Designing an antibody against the PIN domain of Moraxella equi

A tryptophan on a helix of the Moraxella equi PIN domain marks the middle of this binding site, with hydrophobic side chains beside it and charged ones around it. The binder is an antibody Fv. All structures and binding effects here are computed, not measured, and may be mistaken.

Target sequence: MMASYLLDTHTLLWWWVCPSSLSANARAQIANKDNQIFISLINLWELGIKYQKGKLPIAQKAVEWFEILAKEDGFVILSTKLIHARTASSYQQAHSDPFDRMLVAQAECERLILSRPYQTLLTKQKTILVQCKL

Starting antibody: VH: QVQLVQSGAEVKKPGASVKVSCKASGYTFTDYDMHWVRQAPGQGLEWMGYISAYFGTPEYNQKFKDRVTMTRDTSTSTVYMELSSLRSEDTAVYYCARVDHESFGIYYWGQGTLVTVSS VL: DVVMTQSPLSLPVTLGQPASISCRSSQSLEEQPPYTFLHWFQQRPGQSPRRLIYKISNRDSGVPDRFSGSGSGTDFTLKISRVEAEDVGVYYCSQSSLFSQTFGGGTKVEIK

Modelled complex:
Amino acid sequence: MMASYLLDTHTLLWWWVCPSSLSANARAQIANKDNQIFISLINLWELGIKYQKGKLPIAQKAVEWFEILAKEDGFVILSTKLIHARTASSYQQAHSDPFDRMLVAQAECERLILSRPYQTLLTKQKTILVQCKL
Amino acid sequence: QVQLVQSGAEVKKPGASVKVSCKASGYTFTDYDMHWVRQAPGQGLEWMGYISAYFGTPEYNQKFKDRVTMTRDTSTSTVYMELSSLRSEDTAVYYCARVDHESFGIYYWGQGTLVTVSS
Amino acid sequence: DVVMTQSPLSLPVTLGQPASISCRSSQSLEEQPPYTFLHWFQQRPGQSPRRLIYKISNRDSGVPDRFSGSGSGTDFTLKISRVEAEDVGVYYCSQSSLFSQTFGGGTKVEIK
């Protein structure tokens, strides 16, 4: 059964630098050749900002070699369209992170399944940095 | 066409510092990390760390973390490795080395710089 | 930390005969971080190292077809099908990741 996913930023980072921190189901879905995996320039932008602020040192290669790693995995880099930006700006959530708003808009507009383990990623960002010592 | 040209041999006393340069040509400098590998006389290859030419940020082998500093200058396409508090066991040939993107492993090597630490 | 162990440390060979060099990693390649790959280098006397094989079995440009690599898991082998005089030197296995490089201790190949 084929599914088309858009990876959220933390899922993509974990896949590239610490896949043991992903659930077995997440790893299986991303590794499944029948699934089509999309990633976004919004992922790159978020990683870059956090890396430059010193908040996410393990993102260095994900930022530097984003396109190269995407090619190695067969991931498709999703184009950013006017409709994505327009849709993202229209959401009623006043406190949503602008990166999250764009990713949700892209997934909605492109009919992709967004890979977001809602509560785990936001509360464990420091823990991830400690666990994923390369 | 890729070339990595290192600075010349150095003789240093214990406790001093040494700074070895590596000038890169034949490729887009900021696209690739530069690694440093040393080899003591009659010994094997020892990885010291790398610097991201894009970001200018290094990652060091823990053995050297307190004594090594790697920097780069994008305007001259040059990386530097500085090793401080030198000891006799730091006598070695020091290589800069560039990875390729197909393997993420080292492929191109500089000619090496002999650093001799003696009283 | 991953340790790469080579055997033998010294390998005297007869010209025209095959030679085989072994490399063992302390951790299976499948249990390493992603984008972890095994490579082989040759260092002739007085020269910088030269990569021969990348990703276990791929010969780099200009490397003679008498060199081949194989293996999986923890065990890897570099073979020279017919040793020539120019093959004298020290051979290193290496494991790369996105953030580090690790070398084996080396195998010295000599003609006898």

Numbering runs sequentially along each chain. Antibody residues are labelled heavy or light, and unlabelled residues are the target's.

At the start, heavy V99, H101 and F104 in CDR-H3 gather around that tryptophan, W65. Heavy F55 lies against Y51, Q60, V63 and E64, while light Y35 meets W16, L69 and E72 and hydrogen-bonds to D73. Salt bridges join heavy D33 to K61 and light K55 to E72. Each step mutates the parent sequence, the best design so far.

1. With heavy D33N, E59K and F104G and light F37W, predicted affinity falls sharply. The variant cannot be placed reliably, so explanations rest on the old contacts. Glycine removes the ring that covered W65, I68 and L69, and asparagine removes the charge paired with K61. Either loss could be costly, and the parent sequence stays.

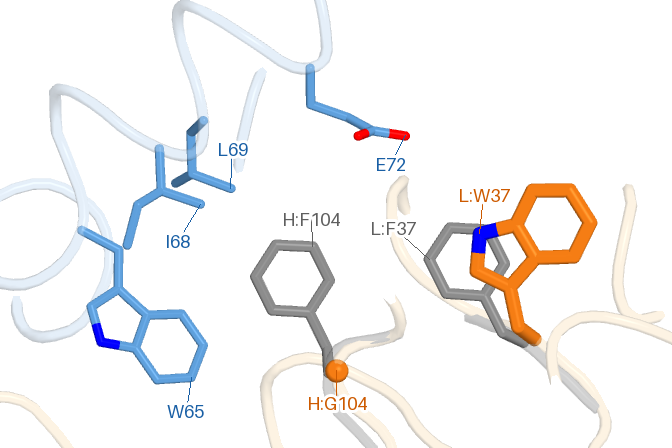
Heavy F104G and light F37W overlaid on the parent pose near W65, I68, L69 and E72, with old side chains gray, new ones orange and target residues blue. Throughout, dashed lines are the polar contacts of just the one model drawn; the description keeps to bonds found in a majority of the models.

2. Heavy Y107A with light L98W and Q101E is predicted to boost binding. In CDR-L3, the leucine touched K61 and W65; the tryptophan keeps K61 and reaches W16, V17 and L69, while light F99 takes up W65. The other mutated positions make no steady contact, so broader hydrophobic coverage by the indole is the likely, though unisolated, cause. All three mutations enter the parent sequence.

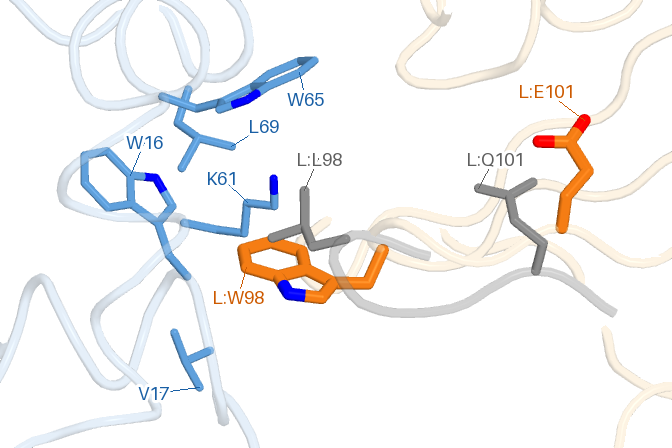
Light L98W and Q101E, shown with W16, V17, K61, W65 and L69.

3. Heavy Y54R with light Q32Y, P33I and W98V ranks far lower. No dependable complex emerges. Valine is probably too short to span W16, V17, K61 and L69 as tryptophan did, and the heavy-chain ring against E64 is also gone. These mutations are dropped.

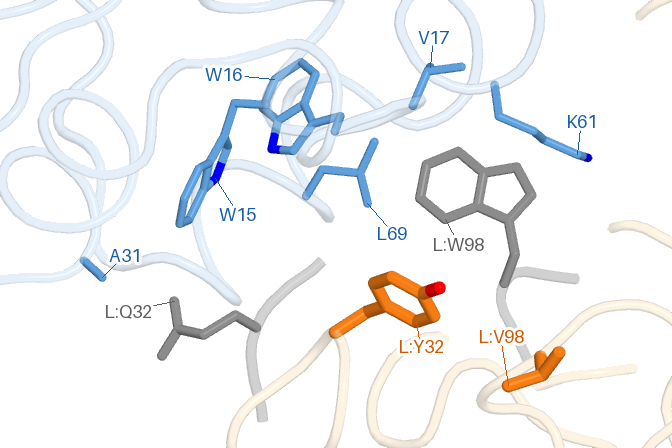
Light W98V and Q32Y overlaid on the parent pose near W16, V17, K61 and L69.

4. After heavy A53P and light P33R, P34M and S97N, computed binding goes up. In CDR-L1, light R33 hydrogen-bonds to the backbone of V17, where proline had no steady contact and no donor to offer. The flexible light M34 keeps P19 and adds W15. These gains plausibly explain the result, since the other two positions lack steady contacts. All four mutations are carried forward.

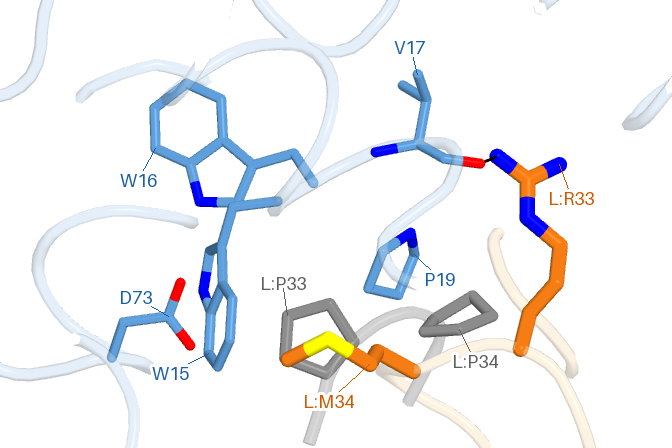
Light P34M and P33R beside W15, V17 and P19.

5. The variant with heavy D100K and light Y35S, F37L and F99Y is expected to be a much weaker binder. Its placement is uncertain. Serine retains a hydroxyl but probably cannot reach W16 and D73, both hydrogen-bonded by light Y35 in the parent sequence, and it has no ring to cover L69.

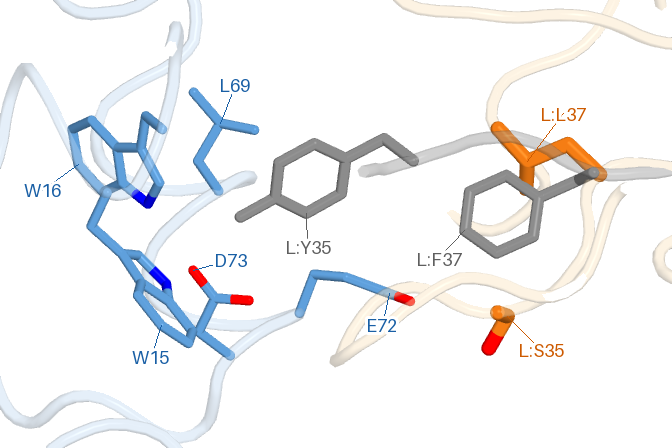
Light Y35S and F37L overlaid on the parent pose near W16, L69, E72 and D73.

6. Heavy S52Y with light F37Y and F99Y is predicted to diminish binding greatly. No reliable structure shows why. Tyrosine may crowd the spot where the small heavy S52 hydrogen-bonded to E64, and a hydroxyl on light F99 may fit poorly beside K61 and W65.

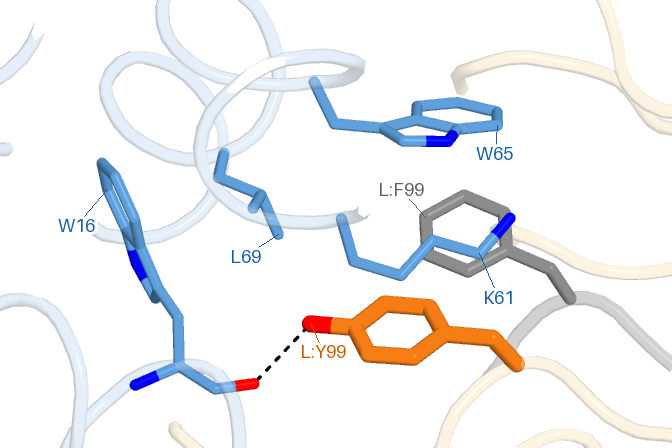
Light F99Y with W16, K61, W65 and L69.

7. Predicted affinity falls steeply with heavy D33Y and light M34Y and Y35K. Light K35 forms a salt bridge with D73 and keeps L69 but loses W16 and E72. Light Y34 leaves W15 and P19, and light R33 loses its backbone bond. Heavy Y33 contacts K61, E64 and W65, while heavy E59 takes over the salt bridge to K61. The new contacts apparently cannot repay the losses in CDR-L1.

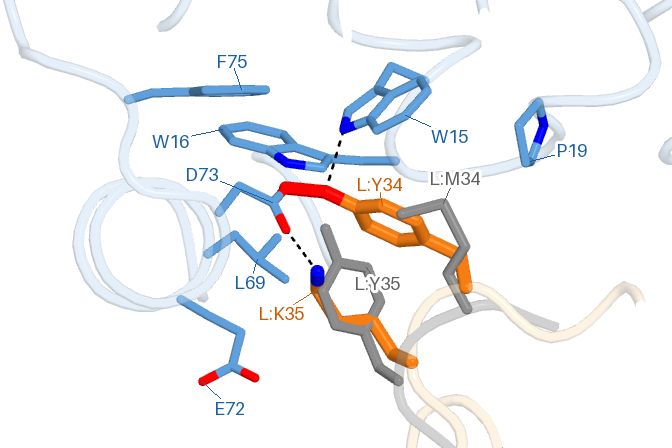
Light Y35K and M34Y among W15, W16, P19, L69 and D73.

8. Heavy V99I and H101L with light R33I rank far below the parent sequence. Both heavy positions keep their partners. Light I33 rests against V17 and C18, but its side chain cannot hydrogen-bond to the backbone; light Y35 also loses its bond to W16, and light F99 leaves W65. Hydrophobic contact seems a poor substitute for these directional bonds.

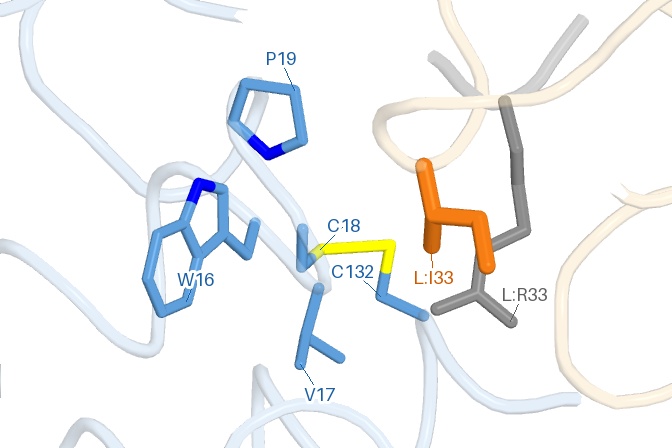
Light R33I beside W16, V17, C18 and P19.

9. With heavy S52Q and F55R and light Y35W and K55R, computed binding goes down sharply. The new contacts are uncertain, but every mutation alters an interface residue. Arginine puts a charge where heavy F55 lay against Y51 and V63, and tryptophan, although aromatic, lacks the hydroxyl that light Y35 offered D73.

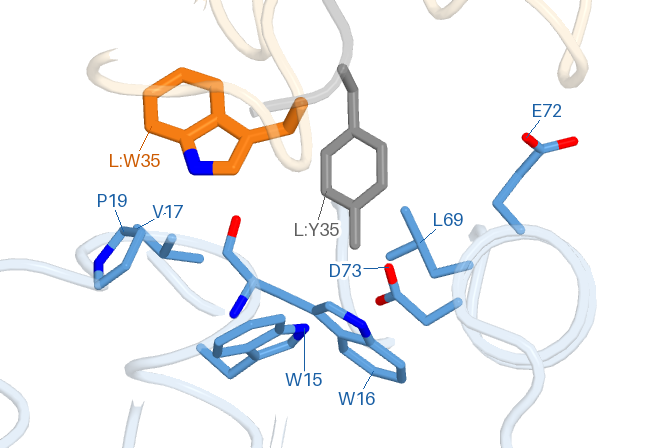
Light Y35W with W16, L69, E72 and D73.

10. Combining heavy D33E and Y54H with light Y35R and F99R is expected to give a far weaker binder. The complex is not modelled with confidence. Arginines replace two interface rings, and the one at light 99 may be repelled by K61. Glutamate preserves the charge at heavy 33, though its own effect is hidden.

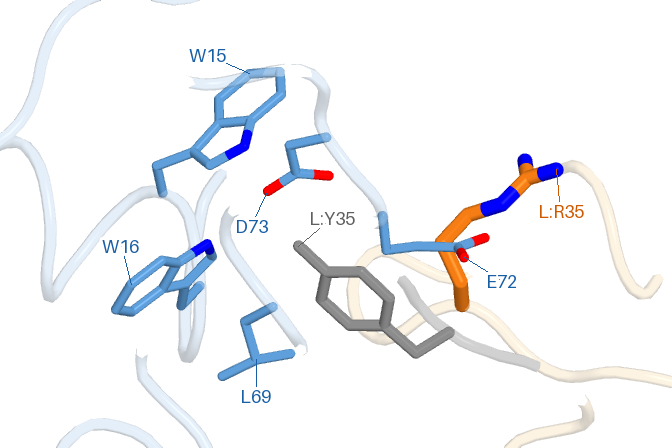
Light Y35R overlaid on the parent pose near W16, L69, E72 and D73.

11. Heavy D33N and F55R with light Y35G and F99T make predicted affinity fall heavily. No binding orientation is well supported. Removing rings from CDR-H2, CDR-L1 and CDR-L3 while neutralizing the partner of K61 probably undermines the whole interface.

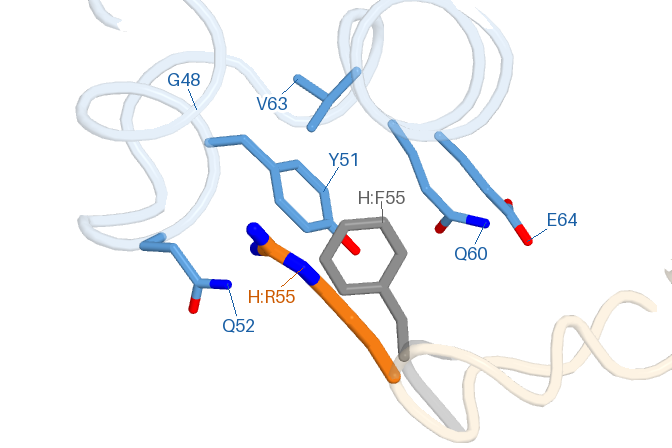
Heavy F55R overlaid on the parent pose near Y51, Q60, V63 and E64.

12. Heavy H101L with light M34P and W98L ranks much lower. The light mutations restore starting residues: proline keeps P19 but loses W15, and leucine gives up W16 and V17 for W65. Light R33 also loses its bond to V17. Because heavy L101 still meets W65 and I68, the retreat from W15, W16 and V17 is the likelier cause.

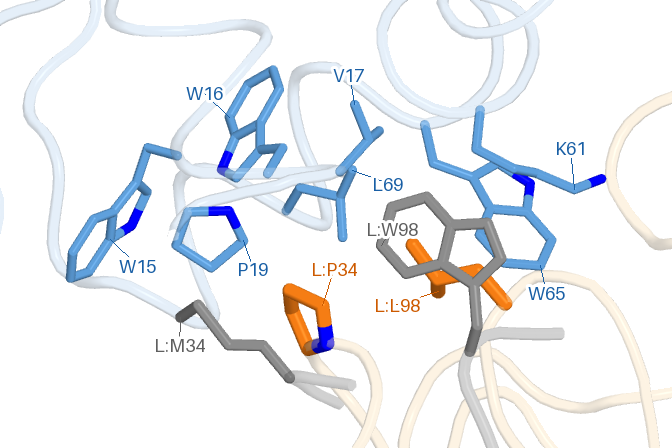
Light W98L and M34P with W15, W16, V17, P19 and W65.

13. Heavy V99Y with light K55H and F99E is predicted to diminish binding severely. Without a trustworthy complex, the reasons are tentative. Histidine, mostly neutral, is a poor salt-bridge partner for E72, and tyrosine may be too bulky beside W65. Glutamate could pair with K61 but sacrifices a ring against W65.

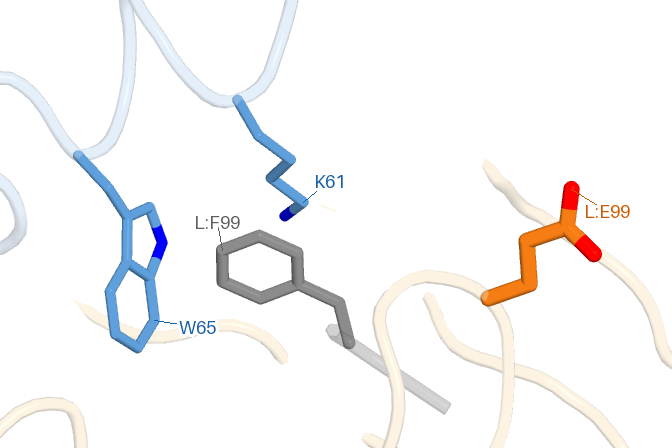
Light F99E overlaid on the parent pose near K61 and W65.

14. For heavy H101W with light W98Y and F99P, computed binding goes far down. The geometry is unresolved. Tryptophan may overfill the histidine's place against W65 and I68, while proline removes an aromatic contact and could bend CDR-L3, moving the smaller light Y98 away from W16 and V17.

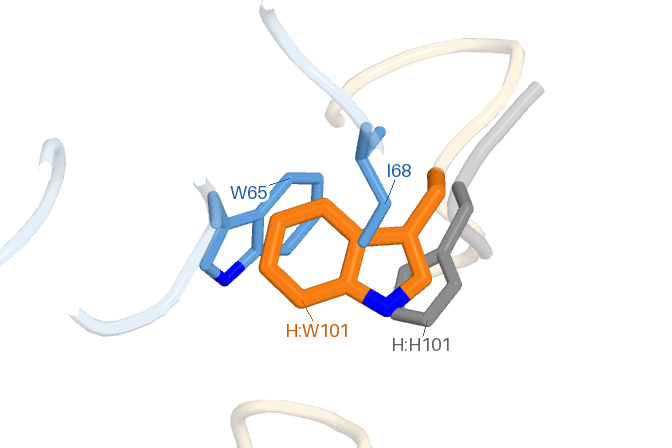
Heavy H101W overlaid on the parent pose near W65 and I68.

15. Heavy F55Y and F104Y with light F99L bring a large fall in predicted affinity. These mutations are conservative, yet the variant finds no convincing fit. Added hydroxyls may be hard to accommodate near V63 or among W65, I68 and L69, and leucine offers K61 and W65 no flat face.

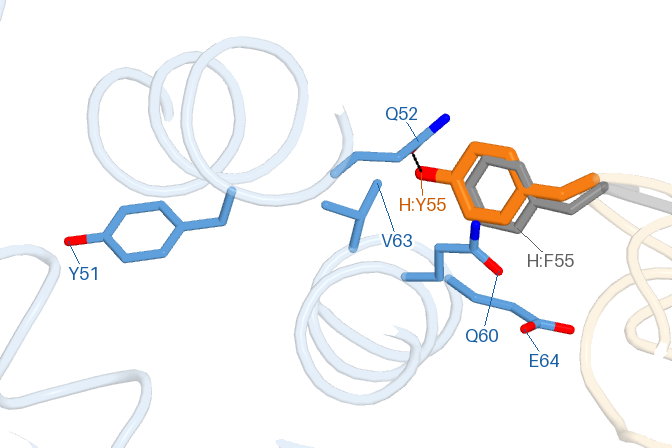
Heavy F55Y beside Y51, Q52, Q60, V63 and E64.

16. With light M34P, Y35F and W98L, the antibody is expected to be a much weaker binder. Light F35 loses the hydrogen bonds to W16 and D73 and keeps only E72. Light P34 retains only W15, light L98 only V17, and light R33 loses its backbone bond. The tyrosine hydroxyl may help seat the loop, but the other two mutations also occur in step 12, so it cannot take all the blame.

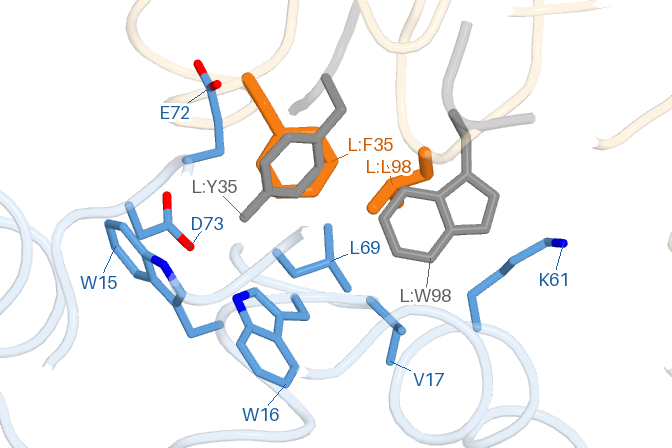
Light Y35F and W98L with W16, V17, K61, E72 and D73.

The best design is the parent sequence from step 4, carrying heavy A53P and Y107A and light P33R, P34M, S97N, L98W and Q101E. It ranks far higher than the start, and its predicted interface is moderately confident.

Final antibody: VH: QVQLVQSGAEVKKPGASVKVSCKASGYTFTDYDMHWVRQAPGQGLEWMGYISPYFGTPEYNQKFKDRVTMTRDTSTSTVYMELSSLRSEDTAVYYCARVDHESFGIAYWGQGTLVTVSS VL: DVVMTQSPLSLPVTLGQPASISCRSSQSLEEQRMYTFLHWFQQRPGQSPRRLIYKISNRDSGVPDRFSGSGSGTDFTLKISRVEAEDVGVYYCSQSNWFSETFGGGTKVEIK

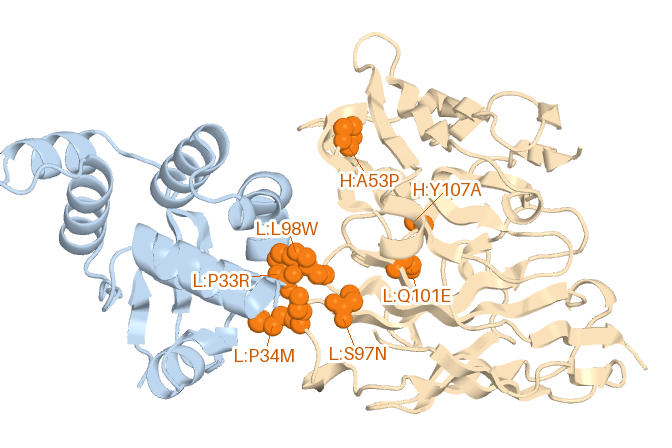
The final complex, with the target pale blue, the antibody pale orange and side chains that differ from the start as orange spheres.

The predictions favor a binder that covers the W65 helix and extends to W15, W16, V17 and P19. On the light chain, that means tryptophan at 98, a flexible hydrophobic side chain at 34, a long hydrogen-bond donor at 33, and tyrosine at 35 to link W16 with D73. They also favor keeping phenylalanine at heavy 55, heavy 104 and light 99, modest bulk at heavy 99 and 101, and small hydroxyl residues at heavy 52 and 57 for E64 and Q60. An acid at heavy 33 complements K61, and a base at light 55 complements E72.

The predictions disfavor replacing interface rings with small or charged residues, crowding close contacts, and trading the CDR-L1 hydrogen bonds for hydrophobic contact. Because the mutations come in groups, each preference at a single position remains an inference.